The starting design was a 70-residue minibinder that laid two helices across a largely helical, hydrophobic face of its target, a DUF393 domain-containing protein from Actinomycetes.

Target sequence: MLHNLVDLVFDGQCGFCTRAAYAIKRLDRKARIRLHPAQRPGVHERFSLTEADTQEAAWAFTHDRSAAGAESINLVLDVTFGTRLFTQFYRLPGIRNLQDLAYTWVAQHRYLLRGTTPWCQSHPGDCHLGTQTAHCSL

Starting binder sequence: SEEEEEEEEELEEPLEALRFFFTFNFSLAYLVAESNDDDDNEEFKERILEAKDIMSEFMEDIFEEIRARR

Computed backbone of the complex, before any changes:
């Protein structure tokens, strides 16, 4: 109860990932989910993530827990609904294995799946579009 | 040869498992709340049903794209 916020880190240049984030945010009646495109400056440092971490999976963080992939979605649902049921269900071996397999496949093919306008395209000021390689200003 | 398309079974089977288990998890949460229900769980159950609809819509969009690759 005291820490009813969850930070969801997702690929903001991925239209599918953006649609998934919007779908989850539609459940968030009490504004408990904070969405962070991985491309926002400082997100990797804030959550101690590498670019490989955020390219392989979405991540979710609460004050005392972190989760990636399918587990992150279940953690977000737990916080959103004020329960422990979704992460408890996820811990069942059959459920965990199948969710993990399906999530990994989706994450590996996410740019091939239909989505919506990528977050960074809809929210250009929220992503560091100036992180282009600044090798030479001419 | 390399022109062979990707196996559609390879694409659909993991997504079917994902859709089933999200739907199953929401249904299970509903049943747990109903089994131990008092009046305070009514909103929780309603939100679970809404969540099932939202996630089903999201998953159907994914399947629509997979089928459209043909």
């Amino acid at each position: 109860m005291l820490h009813n916020l969850v930070d969801l880190v997702f690929d903001g240049q991925c239209g599918f990932c953006t649609r998934a984030a919007y779908a989850i945010k539609r459940l968030d009646r009490k504004a408990r989910i904070r969405l962070h495109p991985a491309q926002r400056p400082g997100v990797h440092e804030r959550f101690s993530l590498t670019e490989a971490d955020t390219q392989e999976a979405a991540w979710a963080f609460t004050h005392d827990r972190s989760a990636a992939g399918a587990e992150s979605i279940n953690l977000v649902l737990d916080v959103t609904f004020g329960t422990r049921l979704f992460t408890q269900f996820y811990r069942l071996p059959g459920i965990r294995n199948l969710q993990d397999l399906a999530y990994t496949w989706v994450a590996q093919h996410r740019y091939l799946l239909r989505g919506t306008t990528p977050w960074c395209q809809s929210h250009p000021g929220d992503c560091h579009l100036g992180t282009q390689t600044a090798h030479c200003s001419l | 040869s390399e022109e062979e398309e990707e196996e559609e079974e390879e694409l659909e089977e993991p997504l079917e498992a994902l859709r089933f288990f999200f739907t199953f998890n929401f249904s299970l949460a509903y049943l747990v709340a109903e089994s131990n229900d008092d009046d305070d769980n009514e909103e929780f159950k309603e939100r679970i049903l809404e969540a099932k609809d939202i996630m089903s819509e999201f998953m159907e969009d994914i399947f629509e794209e997979i089928r459209a690759r043909r």

All structures and effects described here were predicted, and none rests on a binding measurement.

In helix 1 of the binder, L11 and P14 rested on target W105, while F21, F22, F24, F26 and L28 covered a nonpolar stretch that included target I73, L77, F86, F89, I95 and L98. In helix 2, F44 and I48 met target F81, and F58 lay across target F16, R19, A20 and A23. Binder E50, E57 and D61 formed salt bridges with target R29, R26 and R19, respectively. This design was the first lead, and each mutant was built from and compared with the current lead.

The mutant with F58L and E65W was predicted to bind more weakly. In helix 2, the smaller L58 still reached target F16 and R19 but no longer A20 or A23. W65 left the glutamate's partner, target R114, for W105, H109, L112 and L113, and the binder shifted on the target. Either lost aromatic coverage or the need to accommodate a tryptophan could have been responsible. The pair was discarded.

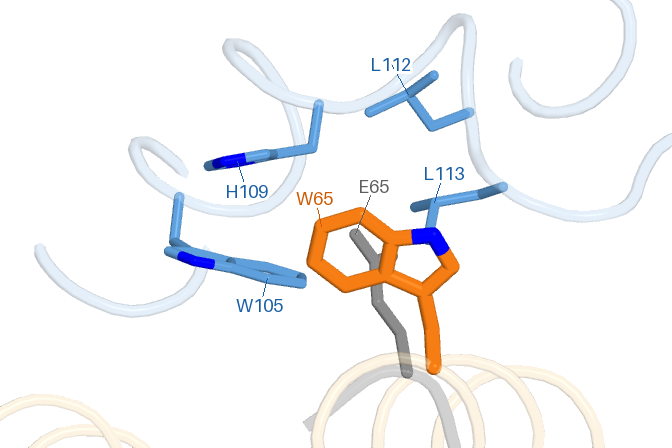
Binder E65W near target W105, H109, L112 and L113, with the old binder laid onto the new pose; the old side chain is gray, the new one orange and the target blue. Only one of the repeated predictions is pictured each time, with dashes for its possible hydrogen bonds; a bond that most other predictions lack is treated as absent in the text.

Combining F26L and V32L in helix 1 was predicted to be neutral. L26 kept target F86 but lost L77, and position 32 moved from target L85 to F89. Binder F22 picked up L77, so neighboring hydrophobic side chains may have shared the work of covering this patch. The current lead was retained.

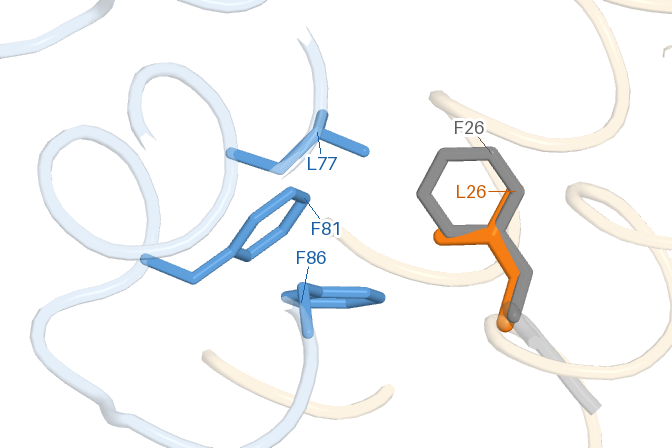
The binder's F26L substitution beside target L77, F81 and F86.

With I48V and I66F in helix 2, the modelled interaction stayed about as strong. Valine, one carbon shorter than isoleucine, held target F81 but gave up F86, which binder N25 now touched. Position 66 only grazed the target, at L113 before and W105 after. The salt bridge from binder E57 to target R26 also disappeared, suggesting that it was dispensable. Neither substitution was kept.

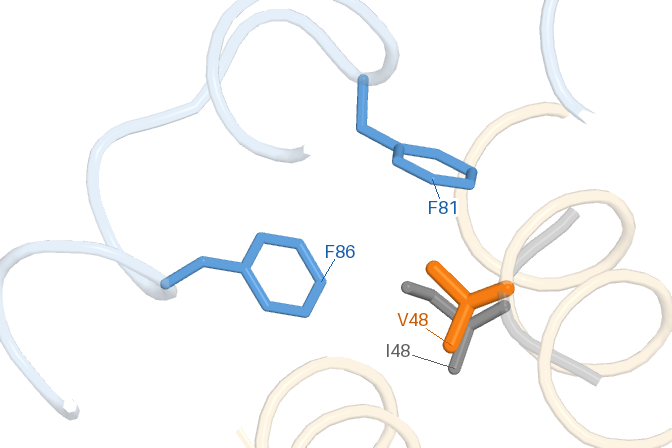
Binder I48V with target F81 and F86.

I54E together with D61Y was predicted to destabilize the complex severely. Binder I54 had lain against target R26 and L27, and D61 had paired with target R19. The mutant could not be placed reliably on the target, so its contacts were unknown. Putting a charge against a leucine while replacing a salt bridge with a bulky ring plausibly spoiled the fit of helix 2, though the two effects could not be separated. The mutant was rejected.

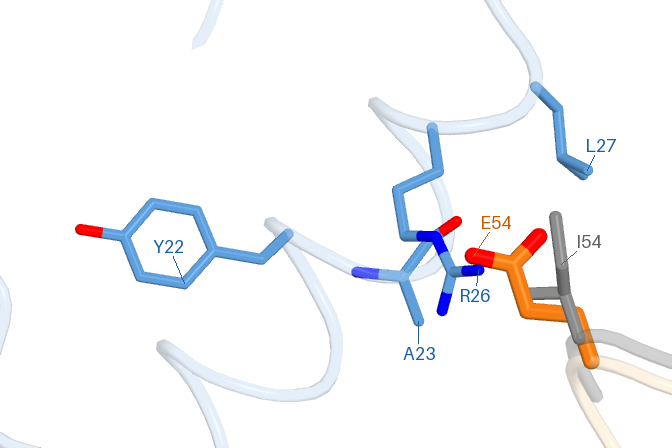
Binder I54E near target Y22, A23, R26 and L27, with the mutant laid onto the earlier design's pose.

The helix 1 substitutions E13K and A17I were expected to enhance affinity. Position 13 had no consistent partner with either charge. At position 17, alanine had made no lasting contact, whereas isoleucine reached target L98 and A102. Nearby, binder L11 gained target H109 and binder L15 gained V106. Extra nonpolar burial at position 17 was the likelier explanation, although a contribution from the charge reversal could not be excluded. This mutant became the current lead.

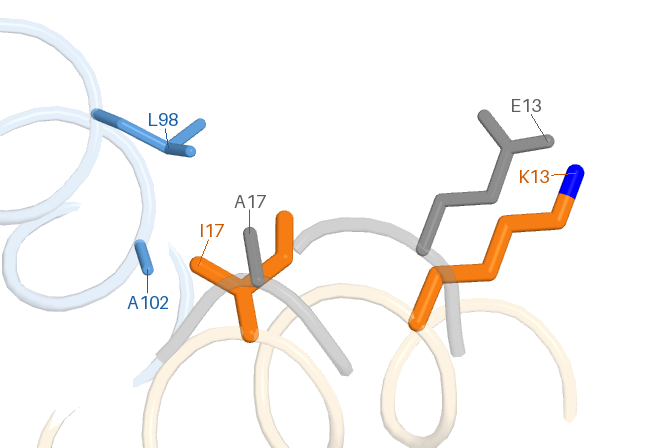
Binder A17I and E13K, shown with target L98 and A102.

Next came E7L with F21L, which was predicted to leave affinity essentially unchanged. Near the start of helix 1, L7 settled against target L112, which the glutamate had only brushed. L21 kept target L98 and Q99 but lost the phenylalanine's contact with I95. A small gain may have offset a small loss, or neither may have mattered much. The pair was not adopted.

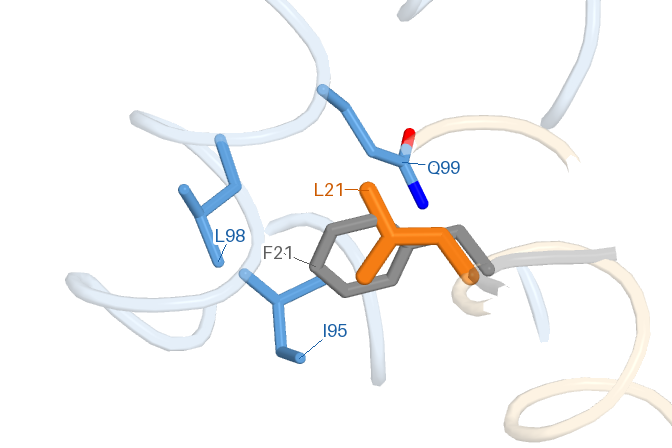
Binder F21L beside target I95, L98 and Q99.

The single substitution L11F was predicted to be deleterious. In the current lead, binder L11 nestled among target W105, H109, L112 and L113, where a helix gives way to a loop. Phenylalanine retained only W105, and further along helix 1, binder P14 and I17 lost target A102 while L15 lost V106. A flat, rigid ring apparently suited this niche less well than a branched aliphatic side chain. Leucine stayed.

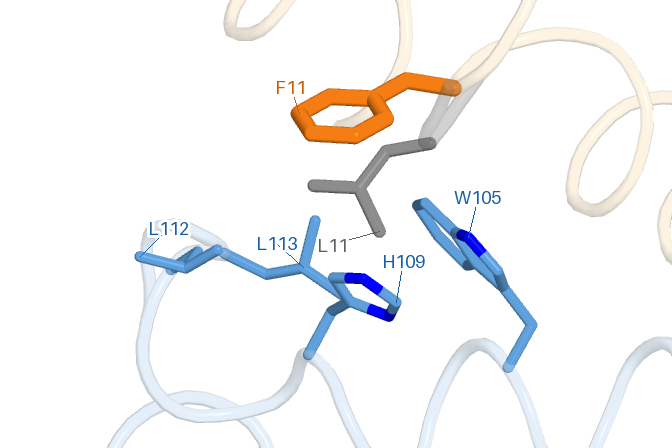
Binder L11F among target W105, H109, L112 and L113.

For F21I alone, the predicted effect on binding was negligible. Like leucine before it, isoleucine held target L98 and Q99 and let go of I95. Binder L11 lost target H109 and L112, while binder L15 gained W105. The two replacements together suggested that a sizable hydrophobic side chain sufficed at position 21, aromatic or not. The current lead kept its phenylalanine.

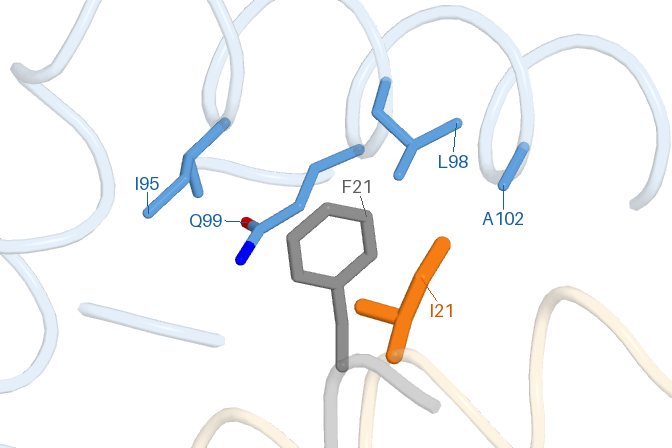
Binder F21I with target I95, L98, Q99 and A102.

The mutant carrying P14H and F44L was predicted to bind about as tightly as the current lead. Histidine in helix 1 touched target A102 and W105, just as proline had, and leucine in helix 2 preserved the contact with target F81. Binder L11 slipped off W105 and H109, with small gains elsewhere. Both sites seemed able to accept a different shape, but the mutant was not carried forward.

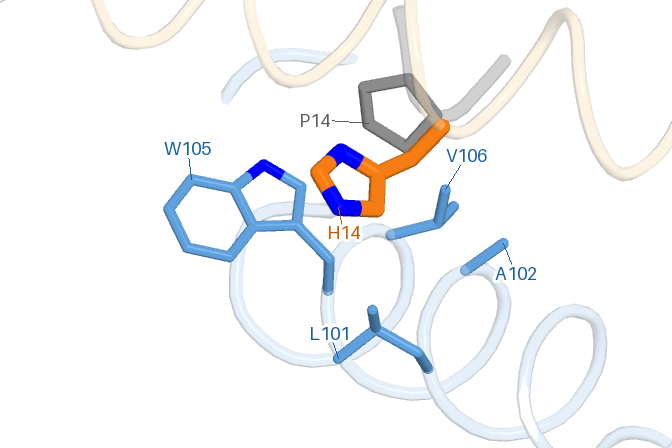
Binder P14H near target L101, A102, W105 and V106.

When E7S and R69I were introduced, the modelled interaction got weaker. Serine lost the slight contact that binder E7 had made with target L112. At the end of helix 2, binder R69 had hydrogen bonded to the backbone of that same leucine, which an isoleucine side chain cannot do, and I69 merely skimmed it. The missing hydrogen bond was a plausible cause, although it was not tested apart from the serine. Both substitutions were dropped.

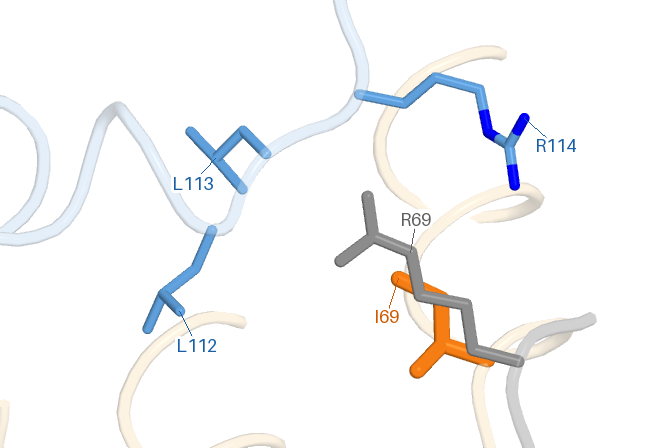
Binder R69I beside target L112, L113 and R114.

Pairing I17T with F21L was expected to have little effect on affinity. T17 still reached target L98 but not A102, and L21 again lost I95. Threonine is branched like isoleucine and has a methyl group, which may have preserved enough of the packing. The full reach of isoleucine thus appeared unnecessary at position 17. The current lead remained in place.

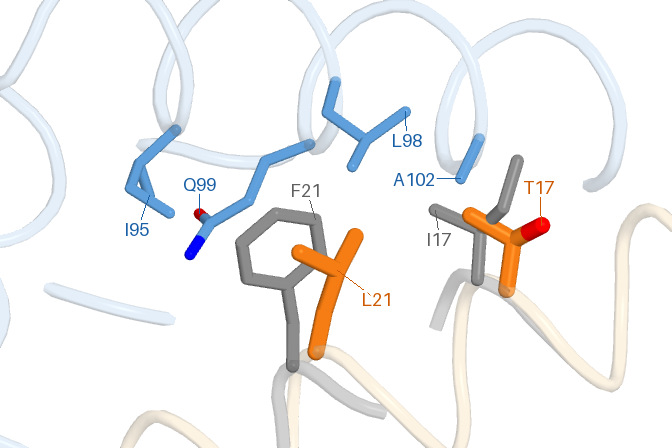
Binder F21L and I17T with target I95, L98, Q99 and A102.

L15F with E50Y was expected to reduce affinity. In helix 1, F15 added target F16 and L113 to the leucine's contact with V106, but binder L11 lost H109, L112 and L113. In helix 2, Y50 exchanged the salt bridge to target R29 for contact with L27. The new ring at position 15 may have crowded L11, the lost charge pair may have mattered, or both. The mutant was set aside.

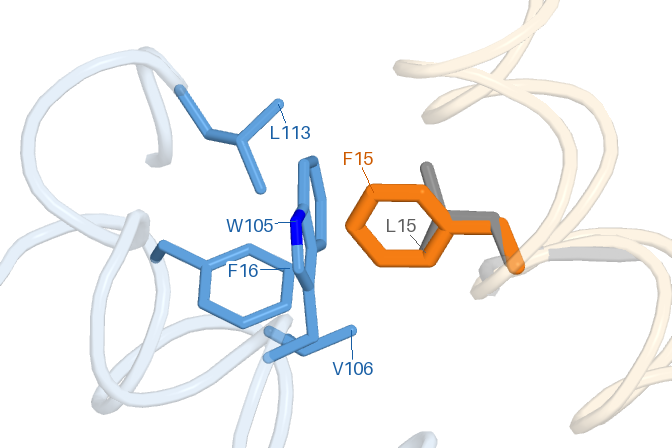
Binder L15F among target F16, W105, V106 and L113.

On its own, L28T was predicted neither to stabilize nor to destabilize the complex. Threonine lay against target F89 as leucine had, and the rest of the interface was undisturbed. This helix 1 position apparently needed only a modest nonpolar surface. The substitution was not retained.

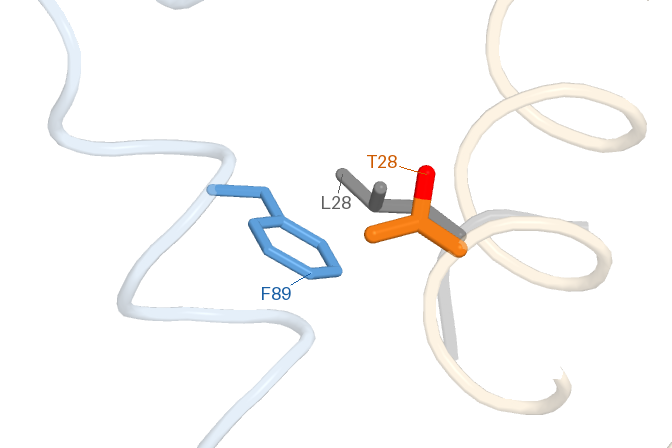
Binder L28T next to target F89.

The P14N mutant was predicted to bind more tightly. Asparagine touched the same target residues as proline, A102 and W105, so its own contacts did not explain the gain. Elsewhere, binder L15, I54 and D61 gained contact with target F16, A23 and R19, respectively, and binder R47 moved away from the like-charged target K30. Removing proline can regularize a helix, but the histidine mutant had also removed it without a net benefit. The compact asparagine may have allowed slightly better seating. P14N joined the current lead.

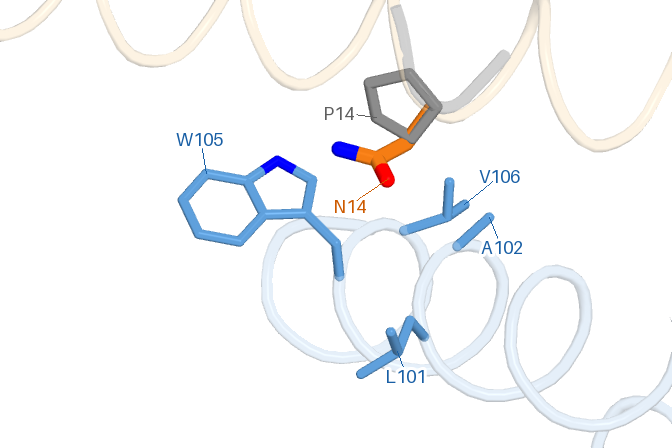
Binder P14N near target L101, A102, W105 and V106.

Shrinking adjacent helix 1 residues with F24A and N25G was predicted to be beneficial. F24 had been only loosely in touch with target I95, whereas A24 sat against F89. N25 had pressed on target F86 and F89, which glycine scarcely reached. Binder F21 now gained F89, and I17 gained L98. Glycine usually costs helix stability, but removing bulk and a polar amide may have let the helix settle better on this aromatic patch. Neither substitution was tested alone, and both entered the current lead.

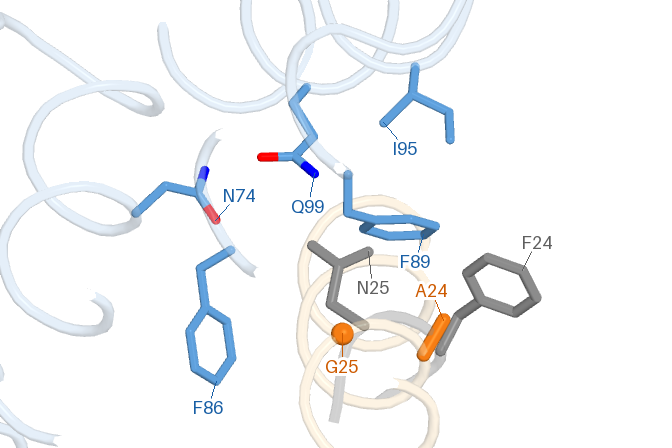
Binder N25G and F24A with target N74, F86, F89, I95 and Q99.

The R69K substitution was predicted to be neutral. Lysine preserved the hydrogen bond from the end of helix 2 to the backbone of target L112. Set beside the earlier isoleucine mutant, this suggested that a long side chain able to donate a hydrogen bond suited the position, with no particular need for arginine. The current lead was left as it was.

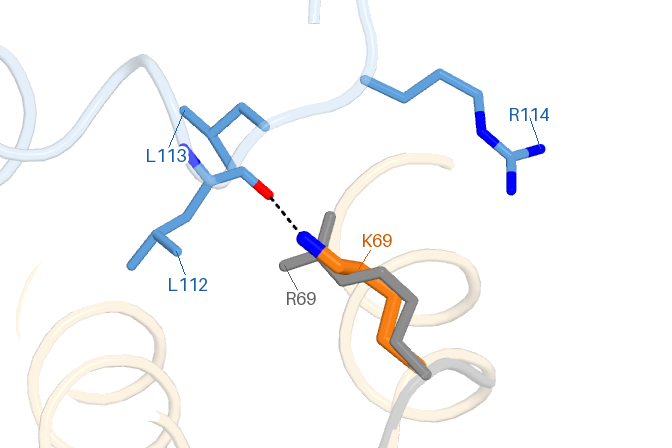
Binder R69K beside target L112, L113 and R114.

The best design overall therefore carried E13K, P14N, A17I, F24A and N25G, all in helix 1. It was predicted to bind far more tightly than the starting design, and its interface was modelled with confidence.

Final binder sequence: SEEEEEEEEELEKNLEILRFFFTAGFSLAYLVAESNDDDDNEEFKERILEAKDIMSEFMEDIFEEIRARR

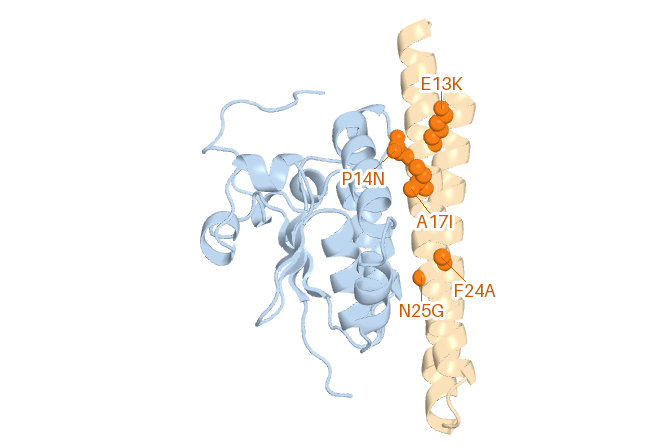
The whole final complex, with the target in pale blue, the binder in pale orange and the side chains that differ from the start as orange spheres.

For this target, the predictions favored a continuous, closely fitted hydrophobic face on binder helix 1. That meant leucine at 11 against target V106, L112 and L113, asparagine at 14 beside W105, and a branched residue at 17 reaching L98. Position 21 accepted aromatic or aliphatic side chains, and the small pair A24 and G25 was favored opposite target F86 and F89. Binder L18 and F22 also contributed to this face but were never varied, while positions 26, 28, 32, 44 and 48 tolerated modest changes.

On helix 2, the favored designs kept I54 against target L27, F58 across F16 to A23, acidic residues near R19 and R29, and arginine or lysine at 69 for the backbone of L112. The clearest single substitution to avoid was phenylalanine at 11, and the most damaging combination was a charge at 54 with tyrosine at 61. The predictions also disfavored the pairs that placed large rings at 15 and 50, traded the ring at 58 for one at 65, or removed the donor at 69 while shortening residue 7, although these could not be traced to individual substitutions.